Client: I have two sequences to discuss. The target is a DUF1488 family protein from Rhodospirillales: MTFHIDDDASLCSIEILTEAVEMAFVPGVLELRTLRDALHDAMATKSADAVLLAYSAFSRVDREFRHRITHHALSLATIRRHAVGAPHPARRAS
The starting binder is a 65-residue minibinder: MSKLSLKEQLRFYKRNFLAVALAEIPDYAADLIEEAKKNGEDLKKTEKKAKKLIKEAKEIIKELQ

The two are predicted to dock like this:
């Protein structure tokens, strides 16, 4: 497998998932460390093989940790979606 | 998705890894409801939260496609 990731949407998706894993990270839980490291490798190399390895690592994370990651990923994606679509109201009005 | 070849899986994940992850939100929402039942929590409030999560995930998955 020699394909590289070169589209912005795929790179952004990996970035969001990496941040979500960092937010859900628990030291001593090896499956989370494995996933975190795989996502960082995918971001660094942009290799299709690294992305597939990261997905495999994600699928092996315990259900409860996986769901915390997906919840964080949803929040982060929602924040980025709103940042693109509308000006963020500052706190200066309060 | 289990029927996809390795090459097809890679092309899918290259473009939509976040979408694949967010596709688990309905399962997370179901878990929230089951936990609310076990803990005696307000099921209507939890069901409303679950529906919101599913709606938000669907909207983002649609935008990723």
């Amino acid at each position: 497998m020699t394909f590289h990731i070169d589209d912005d949407a795929s790179l952004c998706s990996i970035e969001i998932l990496t941040e979500a894993v960092e937010m859900a990270f628990v030291p001593g839980v090896l499956e989370l460390r494995t996933l975190r490291d795989a996502l960082h490798d995918a971001m660094a190399t942009k290799s299709a093989d690294a992305v597939l390895l990261a997905y495999s690592a994600f699928s092996r994370v315990d259900r409860e940790f996986r769901h915390r990651i997906t919840h964080h990923a949803l929040s982060l994606a929602t924040i980025r979606r709103h940042a693109v679509g509308a000006p963020h109201p500052a706190r200066r009005a309060s | 998705m289990s029927k996809l070849s390795l090459k097809e899986q890679l092309r899918f994940y290259k473009r939509n890894f976040l979408a694949v992850a967010l596709a688990e939100i309905p399962d997370y929402a179901a878990d929230l409801i089951e936990e609310a039942k076990k803990n005696g929590e307000d099921l209507k409030k939890t069901e409303k939260k679950a529906k919101k999560l599913i709606k938000e995930a669907k909207e983002i998955i649609k935008e990723l496609q």
Where do they meet?

Consultant: Mostly along helix 1 of the binder, with helix 2 helping at one edge. Binder Phe17 sits in a greasy patch of target Leu17, Leu39, Ala54, Tyr55 and Phe58. Further along, binder Leu22 and Ile25 meet target Leu74, and binder Ile60 meets target Ala77 and Thr78. Charges frame the site: binder Glu24 pairs with target Arg66, and binder Glu59 and Glu63 with target Arg81. All structures and effects here are computed, not measured by experiment.

Client: Gain, loss or no change from Y13F, R15K and F17Y together?

Consultant: A large predicted loss, so the start stands. Tyr13 touches target Leu52 and Tyr55; Phe13 holds neither steadily. Tyr17 keeps Leu17 and Tyr55 and hydrogen-bonds to the backbone of Ala54 and Tyr55, but gives up Leu39 and Phe58. Lys15 makes no steady contact. A polar hydroxyl probably suits the greasy patch poorly, though the three substitutions aren't separated.

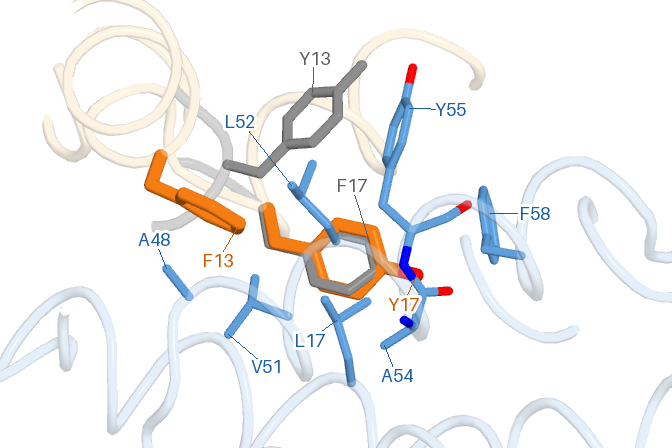
Close-up of F17Y and Y13F near target Leu17, Leu52, Tyr55 and Phe58, with old side chains gray, new ones orange and target residues blue. Here and below, any dashes link polar atoms that lie close in one sampled model; the discussion ignores those that don't recur across predictions.

Client: Is the variant with L10A, E24L, I25M and Y28L worth pursuing for binding?

Consultant: No, it is predicted to bind far worse, and the start remains the best design so far. Glu24 has a salt bridge with target Arg66, and Tyr28 touches His67 and His71 with a hydrogen bond to His71. Leucine can offer neither interaction, which may contribute. Leu10 rests on target Ala48 and Ile25 on Thr70 and Leu74. The variant has no reliable predicted placement, so its new contacts can't be read.

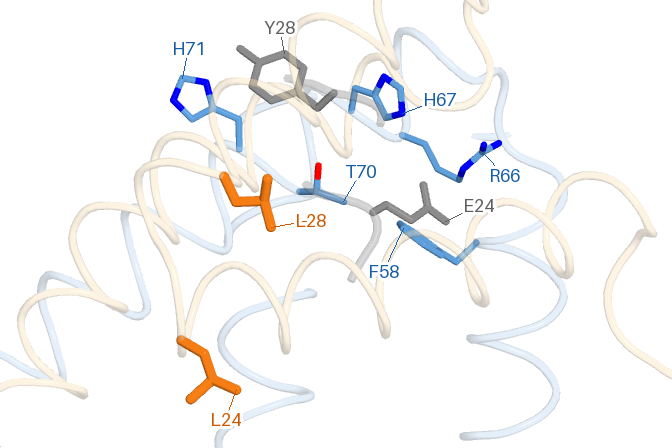
Close-up of Y28L and E24L, laid onto the earlier design's pose, near target Arg66, His67 and His71.

Client: Can Y13R, L22F and I60V be regarded as beneficial for engagement of the target?

Consultant: No, the set is predicted to be strongly detrimental and is dropped. In the best design so far, Tyr13 lies against target Leu52 and Tyr55, Leu22 against Ala73 and Leu74, and Ile60 against Ala77 and Thr78. Arg13 would bring charge to a largely nonpolar spot, a plausible part of the problem. The replacement contacts are unknown, because the model doesn't settle on a bound arrangement.

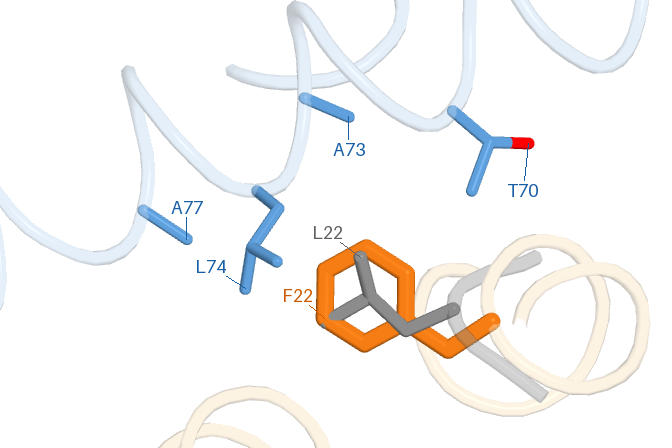
Close-up of L22F near target Ala73, Leu74 and Ala77.

Client: Do K7L, K14Q, A21I and L53F reduce binding to the target?

Consultant: Yes, by a wide margin in the prediction, so none is kept. Lys14 starts with a side-chain hydrogen bond to the backbone of target His4, contact with Ile5 and a backbone hydrogen bond to Ser10; Gln14 only touches Ser10. Leu7 loses Lys7's contact with Phe3, and Glu24 no longer packs against Arg66. Ile21 adds Leu17 and Thr70, and Phe53 sits firmly on His71 and Leu74. Those extra nonpolar contacts apparently don't make up for what is lost.

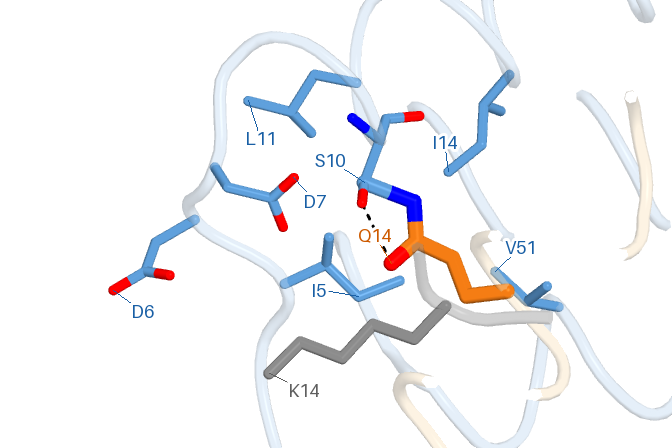
Close-up of K14Q near target Ile5, Ser10 and Val51.

Client: Are R15Y, I25Y and L53S something I'd regret ordering, binding-wise?

Consultant: Probably; predicted binding gets much worse, and the start still leads. Ile25 sits on target Thr70 and Leu74, while Arg15 and Leu53 make only glancing contact, with Ser10 and with His71 and Leu74 respectively. Tyr25 is bulkier and more polar than isoleucine, which may fit poorly there. With no dependable pose for the variant, that stays a guess.

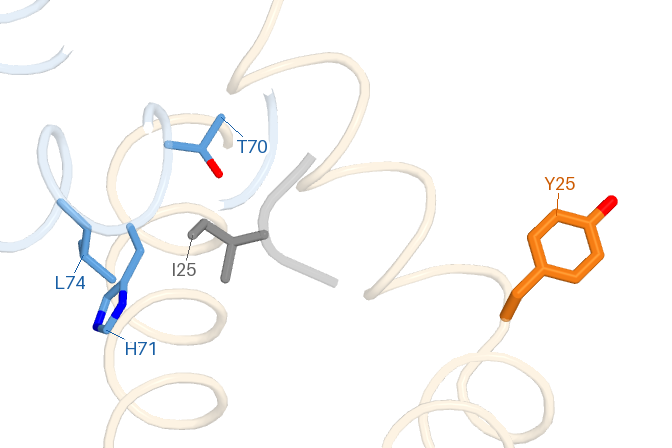
Close-up of I25Y, laid onto the earlier design's pose, near target Thr70, His71 and Leu74.

Client: Tell me whether the variant with F17I, L18N, E24Q and E63I gains or loses affinity for the target.

Consultant: It loses a great deal of predicted affinity and is set aside. Phe17 fills the patch of target Leu17, Leu39, Ala54, Tyr55 and Phe58, and Leu18 covers Ser13, Ile16 and Leu17. Glu24 and Glu63 have salt bridges with Arg66 and Arg81. Neither glutamine nor isoleucine carries the charge for such a pairing, a likely cost. No trustworthy new contacts are available to test that.

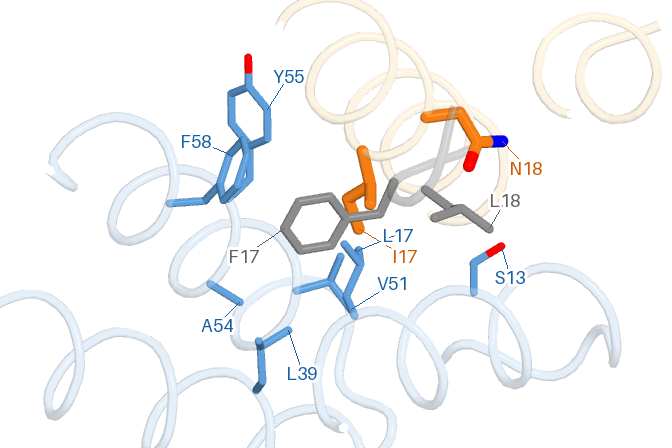
Close-up of F17I and L18N, laid onto the earlier design's pose, near target Ser13, Leu17, Tyr55 and Phe58.

Client: Gain, loss or no change from Y28A, D31Q and L53K?

Consultant: A predicted gain, so all three are carried forward. Ala28 still touches target His67 and His71, without Tyr28's hydrogen bond to His71. Gln31 keeps the hydrogen bond to His67 but not Asp31's salt bridge with Arg63. Lys53 replaces a glancing contact with firm packing on His71 and Leu74, plus a hydrogen bond to His71, and binder Leu32 now reaches His71. The new contacts around His71 may outweigh the losses; no single substitution can be credited.

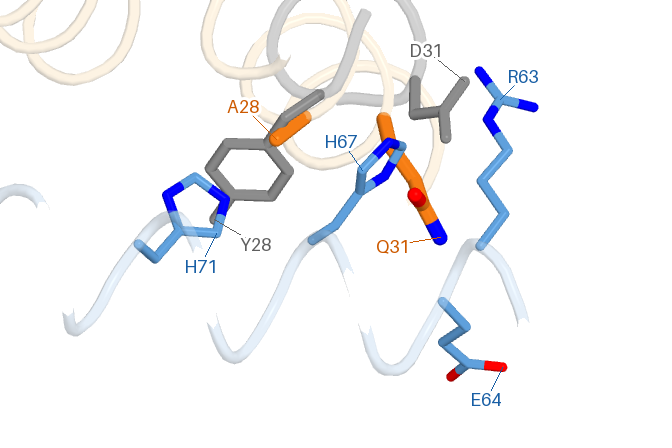
Close-up of Y28A and D31Q near target Arg63, His67 and His71.

Client: Is the variant with A21S, E24A and I60K worth pursuing?

Consultant: No, it is predicted to bind far worse than the best design so far, which is unchanged. There, Ala21 touches target Phe58 and its backbone hydrogen-bonds to Thr70, Glu24 pairs with Arg66, and Ile60 rests on Ala77. Ala24 cannot form the salt bridge, and Lys60 sets a charge where a nonpolar side chain was; either could hurt. The model is too unsure of the complex to show what replaces them.

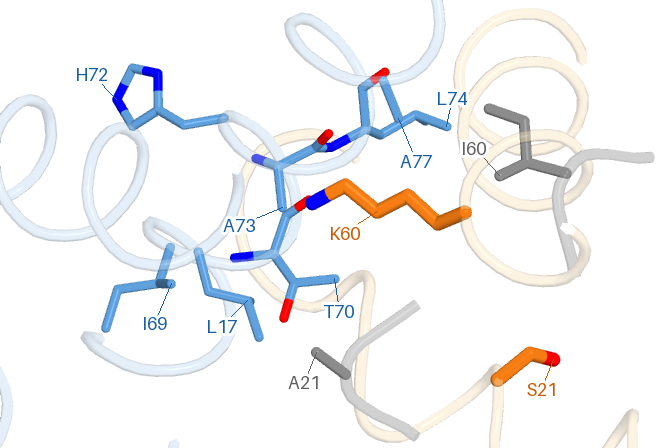
Close-up of A21S and I60K, laid onto the earlier design's pose, near target Thr70, Ala73 and Ala77.

Client: Can K14A, A28Y and Q31D be regarded as beneficial? The last two restore starting residues.

Consultant: No, the combination is predicted to be detrimental, so Lys14, Ala28 and Gln31 stay. Ala14 touches target Ile5, Ala48 and Val51, where Lys14 touched only Ile5. Tyr28 still meets His67 and His71, and Asp31 trades its hydrogen bond to His67 for a salt bridge with Arg63. Meanwhile, binder Leu32 and Lys53 no longer pack against His71. That loss may matter, but which substitution causes it isn't resolved.

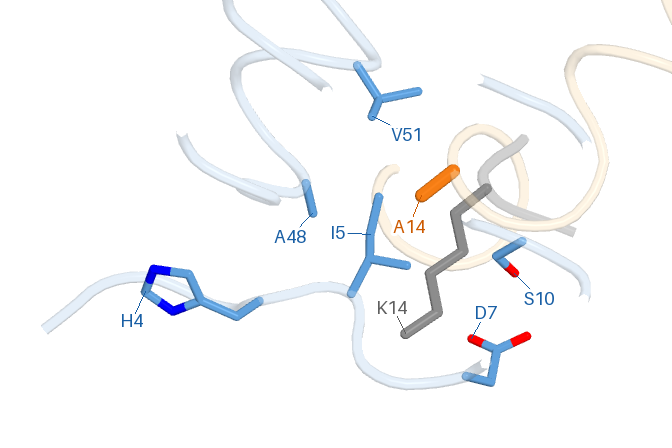
Close-up of K14A near target Ile5, Ala48 and Val51.

Client: Do Y13K, K14L and K53M reduce binding to the target?

Consultant: Yes, the predicted reduction is large, and the best design so far holds. Tyr13 touches target Leu52; Lys13 touches Tyr55 instead. Leu14 moves from Ile5 to Val51. Met53 keeps His71 and Leu74 but not Lys53's hydrogen bond to His71, and binder Ala28 and Leu32 lose contact with that histidine. Methionine's lack of charge and hydrogen-bonding ability may be part of the cost.

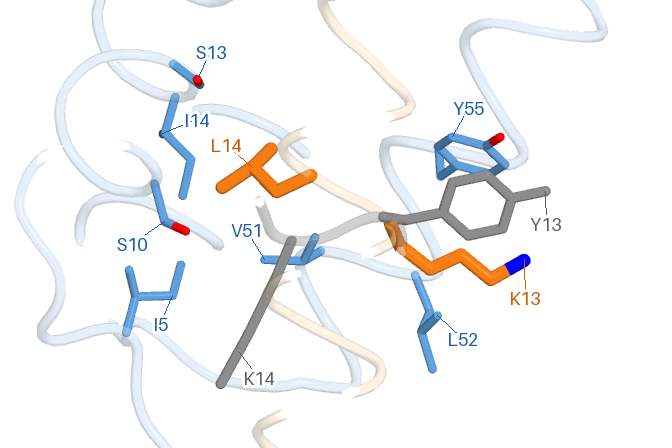
Close-up of K14L and Y13K near target Ile5, Val51, Leu52 and Tyr55.

Client: Are L10A, K14A, N16Q and I25M something I'd regret ordering, binding-wise?

Consultant: No, predicted binding improves, and all four join the best design so far. Ala10 keeps target Ala48 but drops Leu52. Ala14 leaves Ile5 for Ser10 and Ile14, and Gln16 grazes Tyr55. Met25 retains Thr70 and Leu74 and adds His71, perhaps because its side chain is longer and more flexible. L10A and K14A each appeared earlier in a losing set, so their effect seems to depend on their companions.

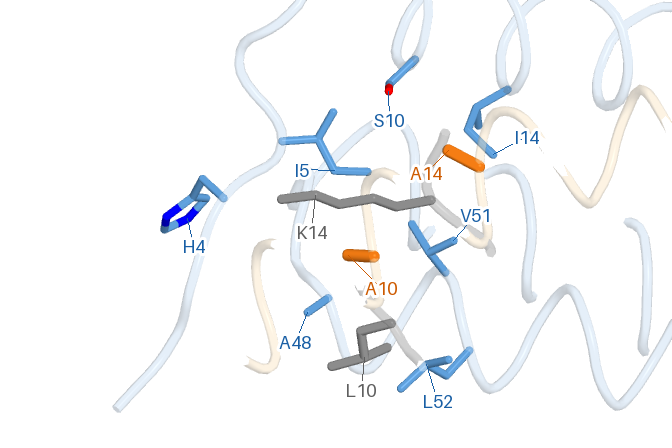
Close-up of K14A and L10A near target Ile5, Ser10, Ile14 and Ala48.

Client: Tell me whether the variant with Y13F, M25F and E63R gains or loses affinity.

Consultant: It loses much of its predicted affinity, so nothing is carried over. Tyr13 sits on target Leu52 and Tyr55, Met25 on Thr70, His71 and Leu74, and Glu63 pairs with Arg81. Arg63 would place like charge beside Arg81, a probable source of repulsion. The predicted complex is too uncertain to say more about either phenylalanine.

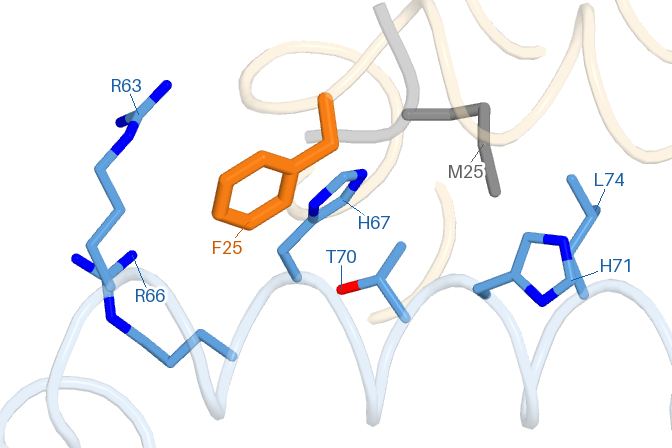
Close-up of M25F near target Thr70, His71 and Leu74.

Client: Gain, loss or no change from R15I, E24N and M25I?

Consultant: A large predicted loss; the best design so far keeps its place. Arg15 has a salt bridge with target Asp7 and touches Ala9; Ile15 keeps only Ala9. Asn24 swaps the Arg66 salt bridge for contact with Thr70, and Ile25 gives up His71. Gln31 gains packing on His67. Losing two charge pairs at once is a reasonable explanation, though their shares are unknown.

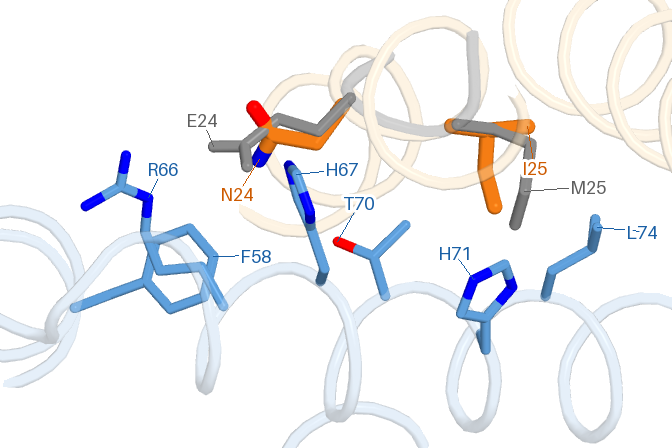
Close-up of E24N and M25I near target Arg66, Thr70, His71 and Leu74.

Client: Is the variant with Q16I, M25F and A28L worth pursuing for binding?

Consultant: No, predicted binding is far worse, and all three are rejected. Gln16 only brushes target Tyr55, but Met25 packs against Thr70, His71 and Leu74, and Ala28 against His67 and His71. Phe25 and Leu28 are both bulkier than what they replace, so crowding is possible. Without a credible pose, the contacts can't confirm it.

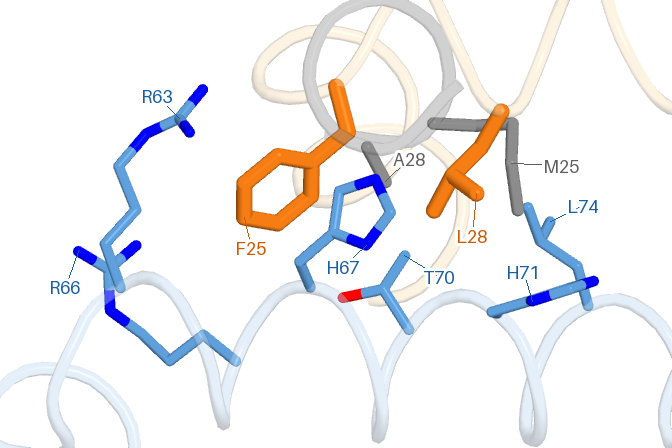
Close-up of M25F and A28L near target His67, Thr70, His71 and Leu74.

Client: Can V20S, E56L and E63D be regarded as beneficial for engagement of the target?

Consultant: Yes, together they are predicted to be beneficial, and all three are kept. Ser20 still touches target Tyr55, and Leu56 still touches Leu74, now as a nonpolar pair, which may help. Asp63 is shorter than Glu63 and keeps the salt bridge with Arg81 while losing the packing. Elsewhere, binder Lys7 gains contact with Asp6 and Gln16 settles on Tyr55. The individual contributions remain unseparated.

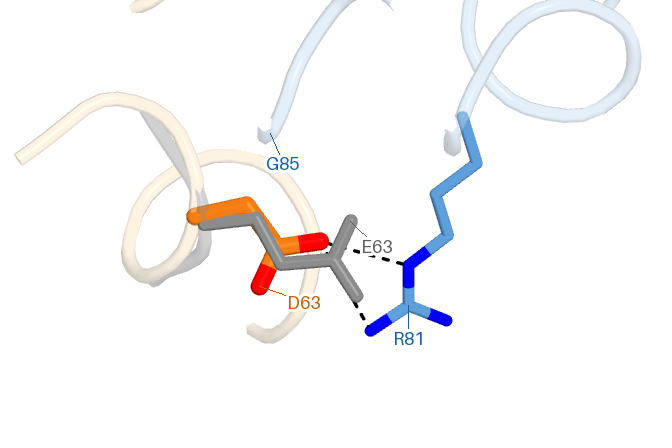
Close-up of E63D near target Arg81 and Gly85.

Client: Do R11M, I60S, L64F and Q65I reduce binding?

Consultant: Yes, very substantially in the prediction, so the best design so far is retained. Arg11 forms salt bridges with target Asp6 and Asp7, Ile60 covers Ala77, Thr78 and Arg81, and Leu64 touches Val84; Gln65 has no steady contact. Met11 cannot pair with the aspartates, and Ser60 is small and polar, so both are plausible culprits. The variant's own interface isn't predicted clearly enough to judge.

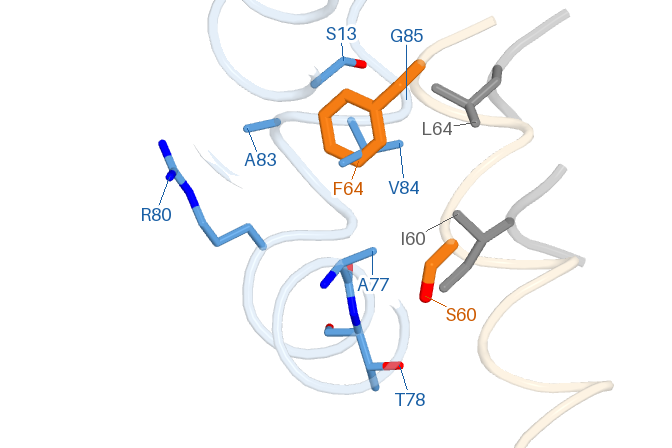
Close-up of I60S and L64F, laid onto the earlier design's pose, near target Ala77, Thr78 and Val84.

Client: Which design is best overall, then?

Consultant: The one carrying Y28A, D31Q, L53K, L10A, K14A, N16Q, I25M, V20S, E56L and E63D, predicted to bind far better than the start: MSKLSLKEQARFYARQFLASALAEMPDAAAQLIEEAKKNGEDLKKTEKKAKKKIKLAKEIIKDLQ

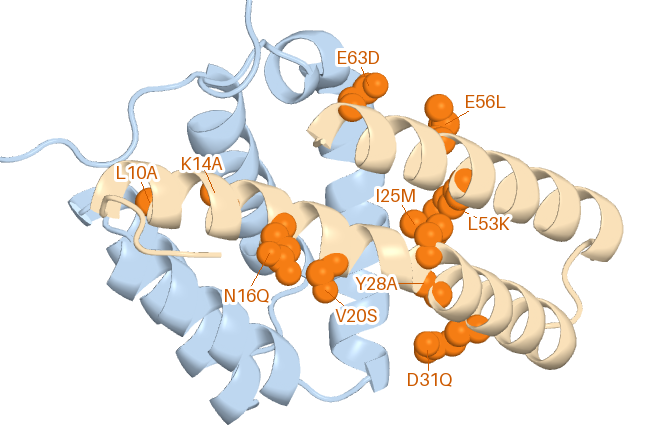
The whole final complex, with the target pale blue, the binder pale orange and side chains that differ from the start as orange spheres.

Client: What does this target want from a binder?

Consultant: The predictions favor a nonpolar core on helix 1: Phe17 in the patch around target Leu17, Tyr55 and Phe58, flanked by Leu18 and Leu22. Tyr13 belongs beside Leu52; every variant replacing it does worse, even with phenylalanine. At position 25, flexible methionine looks better than aromatics against Thr70, His71 and Leu74. Small Ala28 and hydrogen-bonding Lys53 suit the His71 region. On helix 2, keep Ile60 over Ala77 and Leu56 on Leu74.

Client: And the charges, and what to avoid?

Consultant: Match charges: binder Arg11 with target Asp6 and Asp7, Glu24 with Arg66, and Glu59 and Asp63 with Arg81. Every variant that replaces Glu24 is predicted to do far worse. Avoid charge at positions 13 and 60, bulk at 28, and a positive or nonpolar residue at 63. Positions 10 and 14 accept alanine in the final setting, but not in every combination. Since substitutions were always tried in groups, treat each of these as a well-supported lean, not a proven single effect.